Scientist: The site on the ribonuclease E inhibitor RraB mixes a strand's backbone groups with aromatic, aliphatic and charged side chains. How can a small binder cover the oily parts while satisfying the polar groups it takes out of water?

The target sequence is: MRAEASSNAKALRRRGWIKRRCAIWPKPVGPLLPTEIINYLYVPDEARGRRAASELLEAGYRVEVRPAATRPSWLTLAKIDMVPRSDNITMIRQRFEALASQLGGEYDGWEAAVTN

The starting minibinder, 82 residues long, is: QVEYLFDKTEKATLAAVKKAIKRALGEPHEGVKELAEELSKSEDPAIKRVVTRLIERFPESGDDETFSQQLRKAIFSLAKNQ

Co-folded model of the target and the binder:
Amino acid sequence: MRAEASSNAKALRRRGWIKRRCAIWPKPVGPLLPTEIINYLYVPDEARGRRAASELLEAGYRVEVRPAATRPSWLTLAKIDMVPRSDNITMIRQRFEALASQLGGEYDGWEAAVTN
Amino acid sequence: QVEYLFDKTEKATLAAVKKAIKRALGEPHEGVKELAEELSKSEDPAIKRVVTRLIERFPESGDDETFSQQLRKAIFSLAKNQ
Repeated sequence: MRAEASSNAKALRRRGWIKRRCAIWPKPVGPLLPTEIINYLYVPDEARGRRAASELLEAGYRVEVRPAATRPSWLTLAKIDMVPRSDNITMIRQRFEALASQLGGEYDGWEAAVTN
Repeated sequence: QVEYLFDKTEKATLAAVKKAIKRALGEPHEGVKELAEELSKSEDPAIKRVVTRLIERFPESGDDETFSQQLRKAIFSLAKNQ
């Protein structure tokens, strides 16, 4: 019912951004399952991409670093298997926003595949 | 059947999604990378983001059939999120 939503709402209210983020994606029918969550981090150069990748690898992500195909920067593409619940997504956003800030980059967000 | 959840979702217009679906279904596999480049410049922000992300994930030398299947899935996911 609302027990999971209540816990997630508590964490999201602390950030002051819940109105825009939690209402964006459709709620899956049935229970959420672990899936591959893909994160897009753009940084100005290869060295910063590799520094982000080193930290992300230690945190359990699968990481690729390469020139971005769609902008004049570098992409650190980071994947992790996790249930795409609001609390997990909040943790992921915290990590990537901190990396972006530290490295002068931009976290362009996440996506997840859900089988139906 | 695979659906995508996105954190930065802008809703695509129905007309833009229908056009993109028609193009993706009609394009032969070897032409889908050119189609994706075109769609990555779409005036519809949701289509642009989804296609841009797909281009980032599939290297230039990747398999055309797999890329075509992923493009179709991504565009269909936009239709379901209306």

Colleague: It begins by pairing its first strand with the target's strand around Trp110 to Val114, and laying its third helix across the neighboring sheet and the loop holding target Thr70. Every structure and effect here comes from computed predictions and comparisons between them, not from measurement.

Scientist: What do the binder replacements p.Lys8Ser and p.Glu56Ile do?

Colleague: Together they are predicted to be very harmful. Binder Lys8, in a loop, only grazes target Arg21, but Glu56 in the third helix hydrogen-bonds to target Tyr42, Thr70 and the backbone of Ala69 and Thr70. Isoleucine's side chain cannot do that, which may explain why no reliable binding arrangement emerges. The start remains the working design.

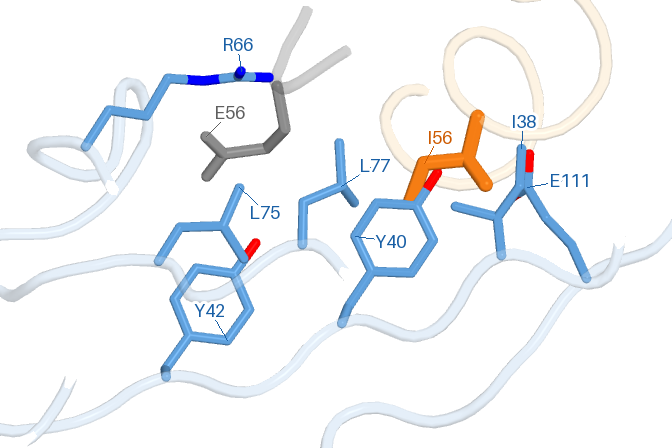
Binder p.Glu56Ile is overlaid on the earlier pose, with the old side chain gray, the new one orange and target residues including Tyr42 and Arg66 blue. Dashes in these pictures mark polar contacts in a single prediction; only those that persist from model to model count as bonds in the text.

Scientist: What about p.Glu3His with p.Ile55Pro?

Colleague: That candidate is computed to be strongly unfavorable, and its placement is uncertain. In the working design, Glu3 pairs with the backbone of target Val114, and Ile55 rests against target Thr70. Proline lacks an amide hydrogen and could distort the third helix, though the replacements aren't separated.

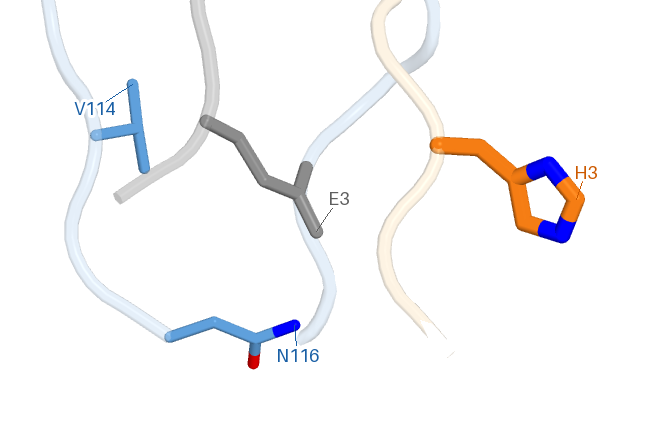
Binder p.Glu3His is overlaid on the earlier pose beside target Val114 and Asn116.

Scientist: And p.Glu56Asp with p.Arg57Leu?

Colleague: The pair is predicted to be harmful, with no dependable pose. Aspartate keeps the charge but may be too short to reach Glu56's partners. Leucine cannot keep the salt bridge from binder Arg57, also in the third helix, to target Glu111. This candidate alone cannot apportion the loss.

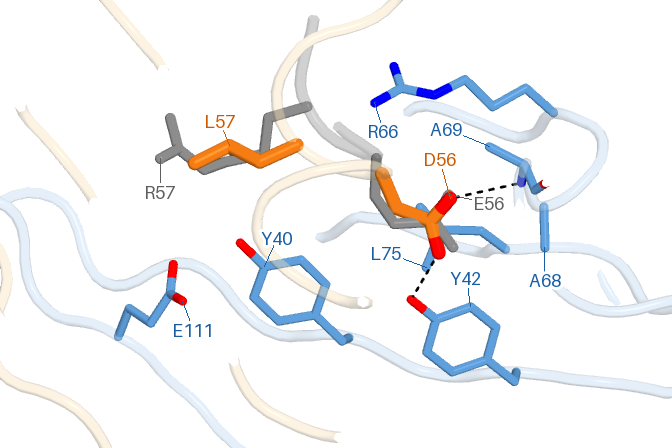
Binder p.Glu56Asp and p.Arg57Leu appear with target Tyr40, Tyr42, Arg66 and Glu111.

Scientist: How do p.Leu5His and p.Glu56Tyr fare?

Colleague: They are computed to be highly unfavorable. Binder Leu5, on the first strand, normally nestles among target Trp25, Pro26, Pro84, Trp110 and Val114. Polar histidine probably suits that patch poorly, while tyrosine swaps a carboxylate for a bulky ring. Without a trustworthy pose, both explanations are inferences.

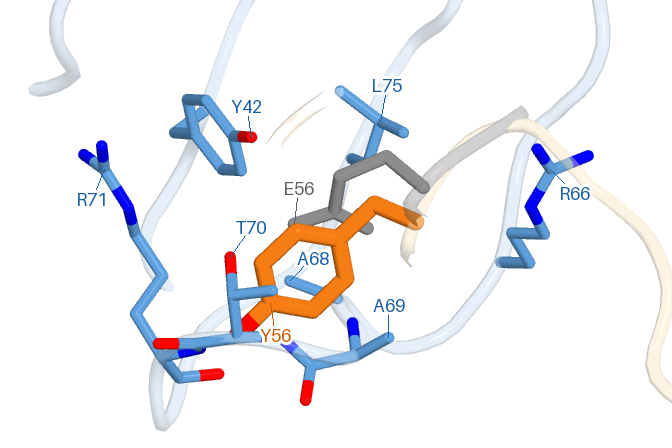
Binder p.Glu56Tyr is superimposed on the earlier pose near target Tyr42, Thr70 and Arg71.

Scientist: What happens with p.Glu3Leu and p.Glu56Arg?

Colleague: This combination is predicted to be severely harmful, and the binder finds no clear position. Leucine's side chain cannot reproduce binder Glu3's hydrogen bond to target Asn116. Arginine reverses the charge at 56, putting hydrogen-bond donors where the target seems to need acceptors.

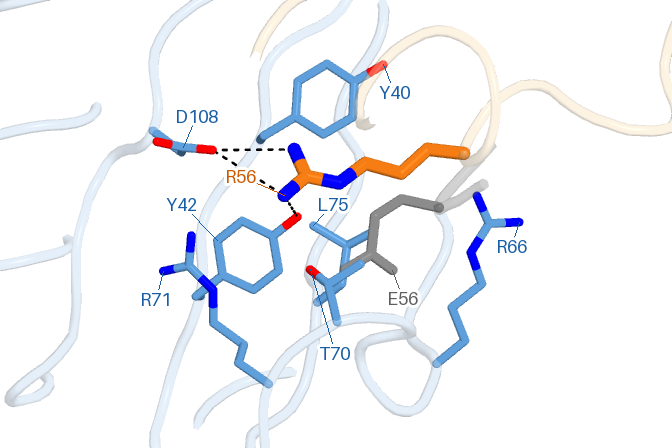
Binder p.Glu56Arg is shown among target Tyr42, Arg66, Thr70 and Arg71.

Scientist: Suppose the replacements are p.Glu3Met and p.Asp7Glu.

Colleague: They are predicted to be harmless, but bring no gain and aren't kept. The pose shifts, and binder Met3 loses the bond to target Asn116 while keeping its backbone pairing with Val114. In the binder's loop, Glu7 preserves the salt bridge to target Arg93 and the backbone bond to Trp110, so either acid appears to fit.

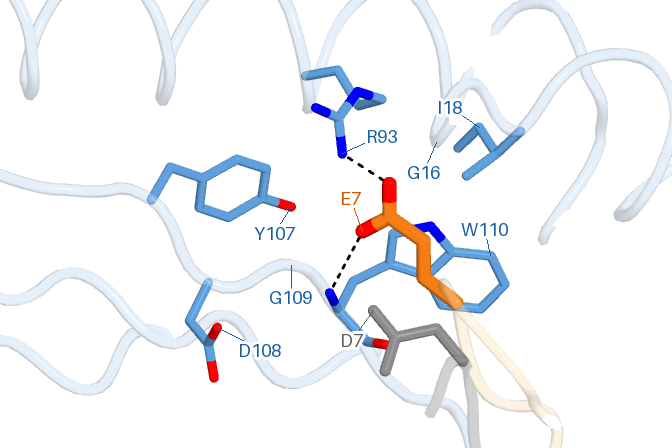
Binder p.Asp7Glu appears beside target Arg93, Gly109 and Trp110.

Scientist: What comes of p.Glu56Ala plus p.Arg57Met?

Colleague: That is computed to be very unfavorable, leaving the binding geometry unresolved. Alanine removes the binder's carboxylate next to target Tyr42 and Thr70, and methionine removes its positive charge next to target Glu111. The helix plausibly loses too much polar anchoring.

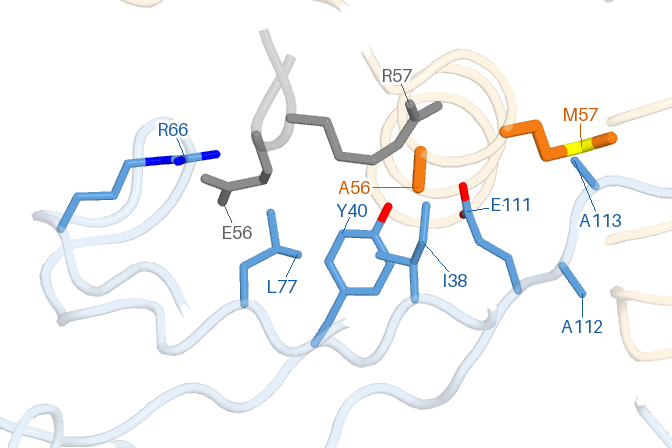
Binder p.Glu56Ala and p.Arg57Met are overlaid on the earlier pose near target Ile38, Tyr40 and Glu111.

Scientist: And p.Arg49Asn together with p.Glu56Thr?

Colleague: They are predicted to be strongly harmful, with no credible placement. Binder Arg49, in the third helix, forms a salt bridge with target Asp108 that neutral asparagine cannot. Threonine can hydrogen-bond, but is uncharged and probably too short to stand in for Glu56.

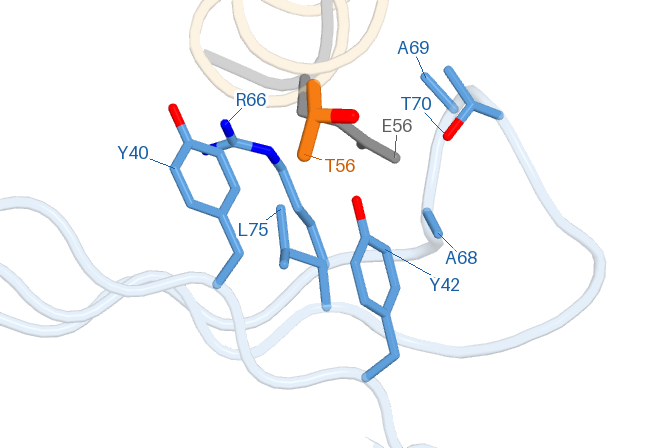
Binder p.Glu56Thr is superimposed on the earlier pose beside target Tyr42, Ala69 and Thr70.

Scientist: What about p.Tyr4Asp and p.Phe6Asp in the first strand?

Colleague: The effect is computed to be neutral, so the working design stands. The binder's rings lie against target Ala113 and Glu111 respectively, whereas the aspartates hardly reach the target. The pose shifts, costing binder Val2 its packing and Glu3 its backbone bond. The contacts don't explain why these losses are tolerated.

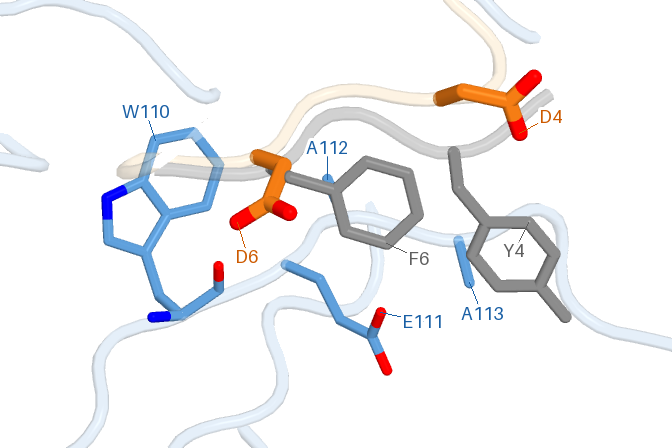
Binder p.Tyr4Asp and p.Phe6Asp are shown along target Trp110 to Ala113.

Scientist: How does p.Asp7Ser with p.Ile55Thr compare?

Colleague: It is computed to be unfavorable, and its pose is unreliable. Serine lacks the charge that binder Asp7 offers target Arg93, and threonine offers target Thr70 less nonpolar surface than isoleucine does. Either could contribute.

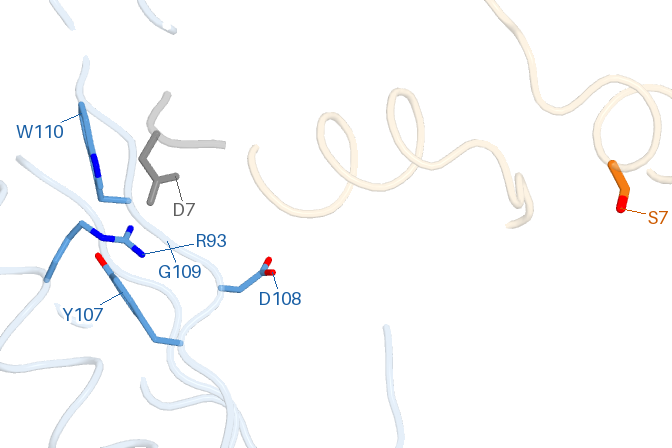
Binder p.Asp7Ser is overlaid on the earlier pose near target Arg93 and Trp110.

Scientist: And p.Gln1Thr with p.Tyr4Val?

Colleague: Those are predicted to be harmless, though they aren't carried forward. The binder's first residue only brushes the target either way. Val4 gives up tyrosine's packing against target Ala113, and in the shifted pose binder Asp7 loses its backbone bond to target Trp110. Again, a ring at position 4 looks dispensable.

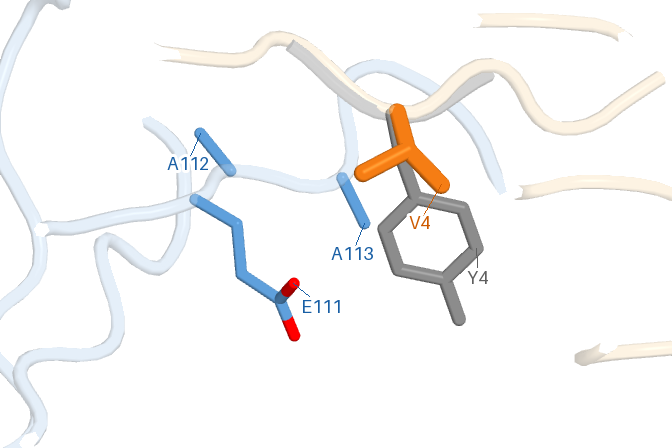
Binder p.Tyr4Val appears with target Glu111, Ala112 and Ala113.

Scientist: What do p.Lys8Ser and p.Lys80Leu give?

Colleague: A result computed to be neutral, so the start is still the working design. Binder Ser8 makes no lasting target contact, nor does either residue at position 80 in the fourth helix. Since serine is tolerated here, p.Glu56Ile probably caused the first candidate's loss.

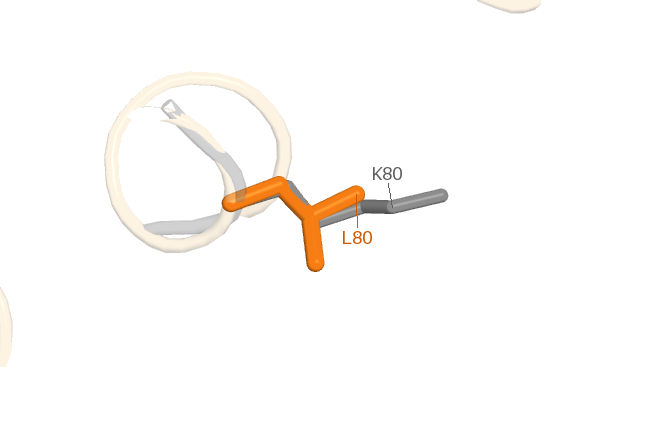
Binder p.Lys80Leu is shown with the old binder overlaid on the new pose and no target residue near enough to draw.

Scientist: How about p.Glu3Gln and p.Lys8Leu?

Colleague: This candidate is predicted to be helpful and becomes the working design. Binder Gln3 keeps its pairing with target Val114 and trades the Asn116 bond for contacts with target Pro26, Pro28 and the backbone of Lys27. Binder Leu8 settles against target Trp25, as do Lys11 and Asn81, while Phe6 bonds to that tryptophan's backbone. Engaging this stretch may explain the gain, but neither replacement can claim it alone.

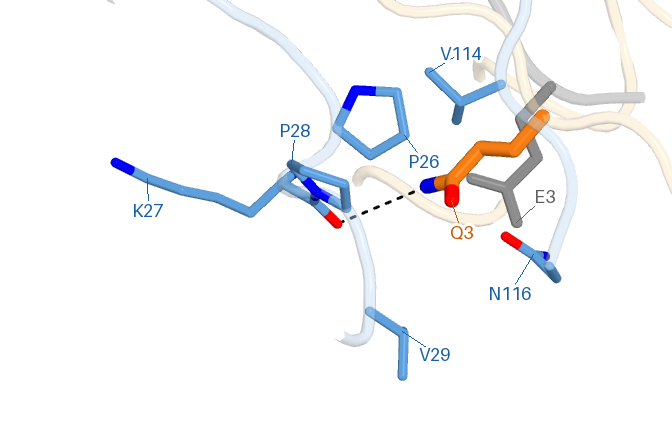
Binder p.Glu3Gln is shown with target Pro26, Lys27, Pro28 and Val114.

Scientist: From there, what do p.Phe6His and p.Ile75Leu do?

Colleague: They are computed to be favorable, and both are kept. Binder His6 hydrogen-bonds to target Glu111, which phenylalanine merely leaned against, and a polar ring plausibly suits that carboxylate better. Binder position 75, in the fourth helix, has no persistent target contact but could act through the fold. Binder Asp7 gains a bond to target Trp110, and Arg53 and Glu56 add packing. However, the recent contacts of binder positions 3, 6 and 8 with target Trp25 to Lys27 disappear, so they seem inessential.

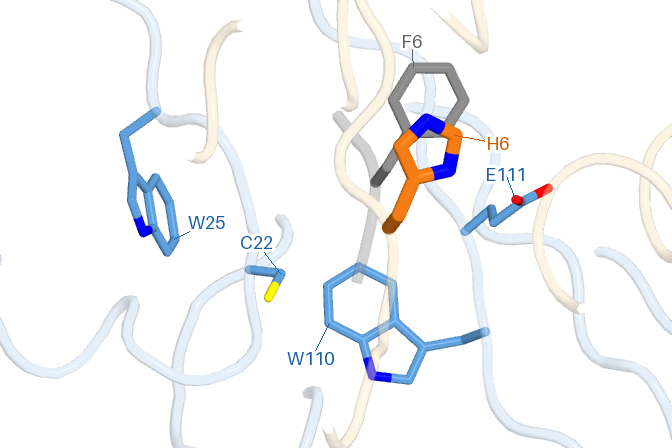
Binder p.Phe6His appears near target Trp25, Trp110 and Glu111.

Scientist: What is the effect of p.Gln1Asn with p.Glu56Gln?

Colleague: It is predicted to be very harmful, so neither is adopted. Binder position 1 still only skims the target. Gln56 retains its backbone bond to target Arg66 but loses the hydrogen bonds to Tyr42, Ala69 and Thr70, and binder Ile55 comes away from Thr70. Glutamine is nearly glutamate's size, which suggests that the carboxylate itself matters.

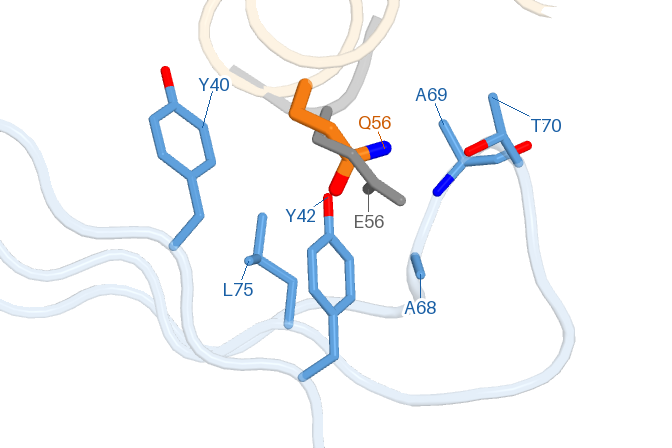
Binder p.Glu56Gln is shown among target Tyr42, Ala69, Thr70 and Leu75.

Scientist: And p.Arg57Leu with p.Asn81Gln?

Colleague: The pair is predicted to be helpful and joins the working design. Binder Leu57 surrenders arginine's salt bridge to target Glu111 and hydrogen bond to Tyr40, but fits against target Ile38, Tyr40 and Leu77, a patch that should suit a nonpolar side chain. In the binder's fourth helix, Gln81 meets target Pro26, whereas asparagine only grazed Ala23 and Ile24. Either could help. Leucine's earlier poor showing now seems more likely due to its companion, p.Glu56Asp.

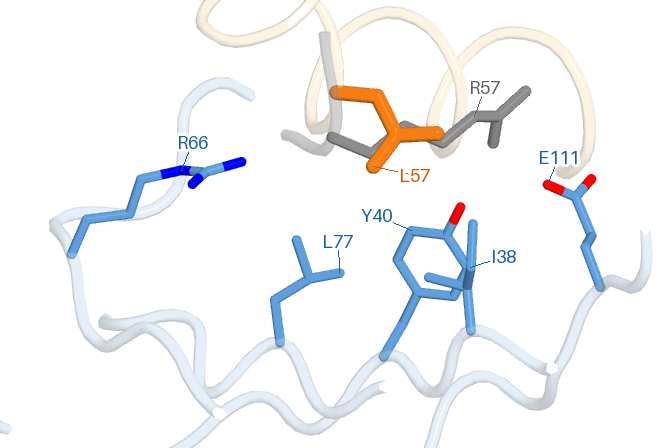
Binder p.Arg57Leu appears with target Ile38, Tyr40, Leu77 and Glu111.

Scientist: What about p.Leu5Ile and p.Thr52Asn?

Colleague: They are computed to be strongly unfavorable and are left out. Binder Ile5 keeps the backbone bond to target Ala112 but exchanges contacts with Pro26 and Pro84 for Trp25. Binder Asn52, in the third helix, touches target Thr70 as threonine did. Isoleucine's branching near the backbone may fit less well, but these modest changes don't fully explain so large a loss.

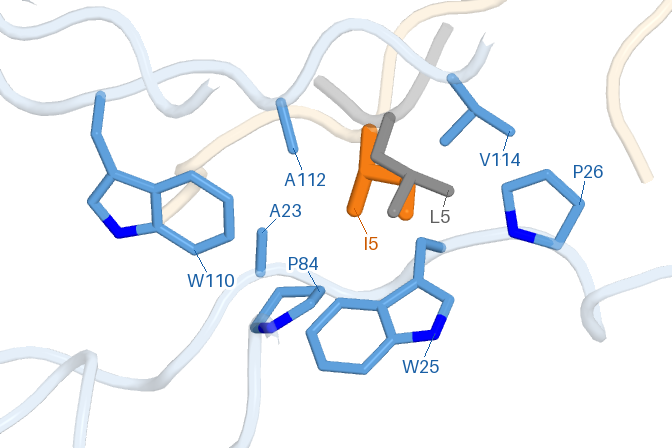
Binder p.Leu5Ile is shown among target Trp25, Pro26, Pro84 and Trp110.

Scientist: Which design comes out best overall?

Colleague: The one carrying p.Glu3Gln, p.Phe6His, p.Lys8Leu, p.Arg57Leu, p.Ile75Leu and p.Asn81Gln. It is computed to be far more favorable than the start, with a confidently predicted interface.

Its sequence is: QVQYLHDLTEKATLAAVKKAIKRALGEPHEGVKELAEELSKSEDPAIKRVVTRLIELFPESGDDETFSQQLRKALFSLAKQQ

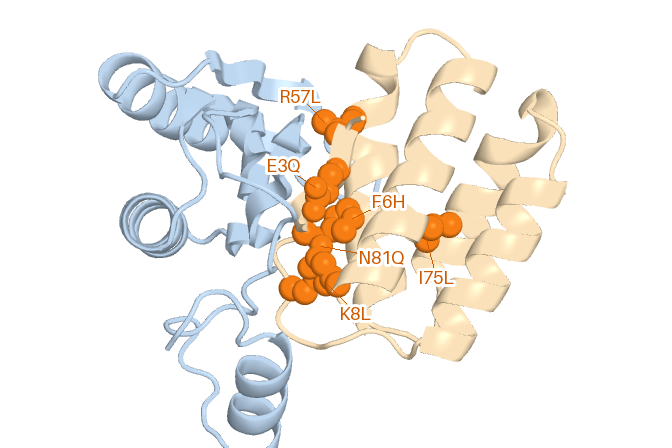
The final complex shows the target in pale blue and the binder in pale orange, with side chains that differ from the start as orange spheres.

Scientist: So what does this target want from a binder?

Colleague: The predictions most clearly favor glutamate at binder position 56, bonding to target Tyr42 and the Ala69 to Thr70 loop. Every candidate that replaces it fares worse, although each carries another change. They also favor a strand paired with target Trp110 to Val114, with Leu5 in the hydrophobic patch and an acid at 7 facing target Arg93. The best design retains Arg49 and Arg53 against target Asp108 and Glu111. It also has a hydrogen-bonding histidine at 6 and a nonpolar leucine at 57, though each arrives with a partner replacement.

Binder positions 1, 4, 8 and 80 look permissive, and position 3 accepts several side chains that keep its backbone pairing. The predictions argue against shortening, neutralizing or reversing the charge of Glu56 and, more tentatively, against a polar or differently branched residue at 5, losing the acid at 7, or putting proline in the third helix.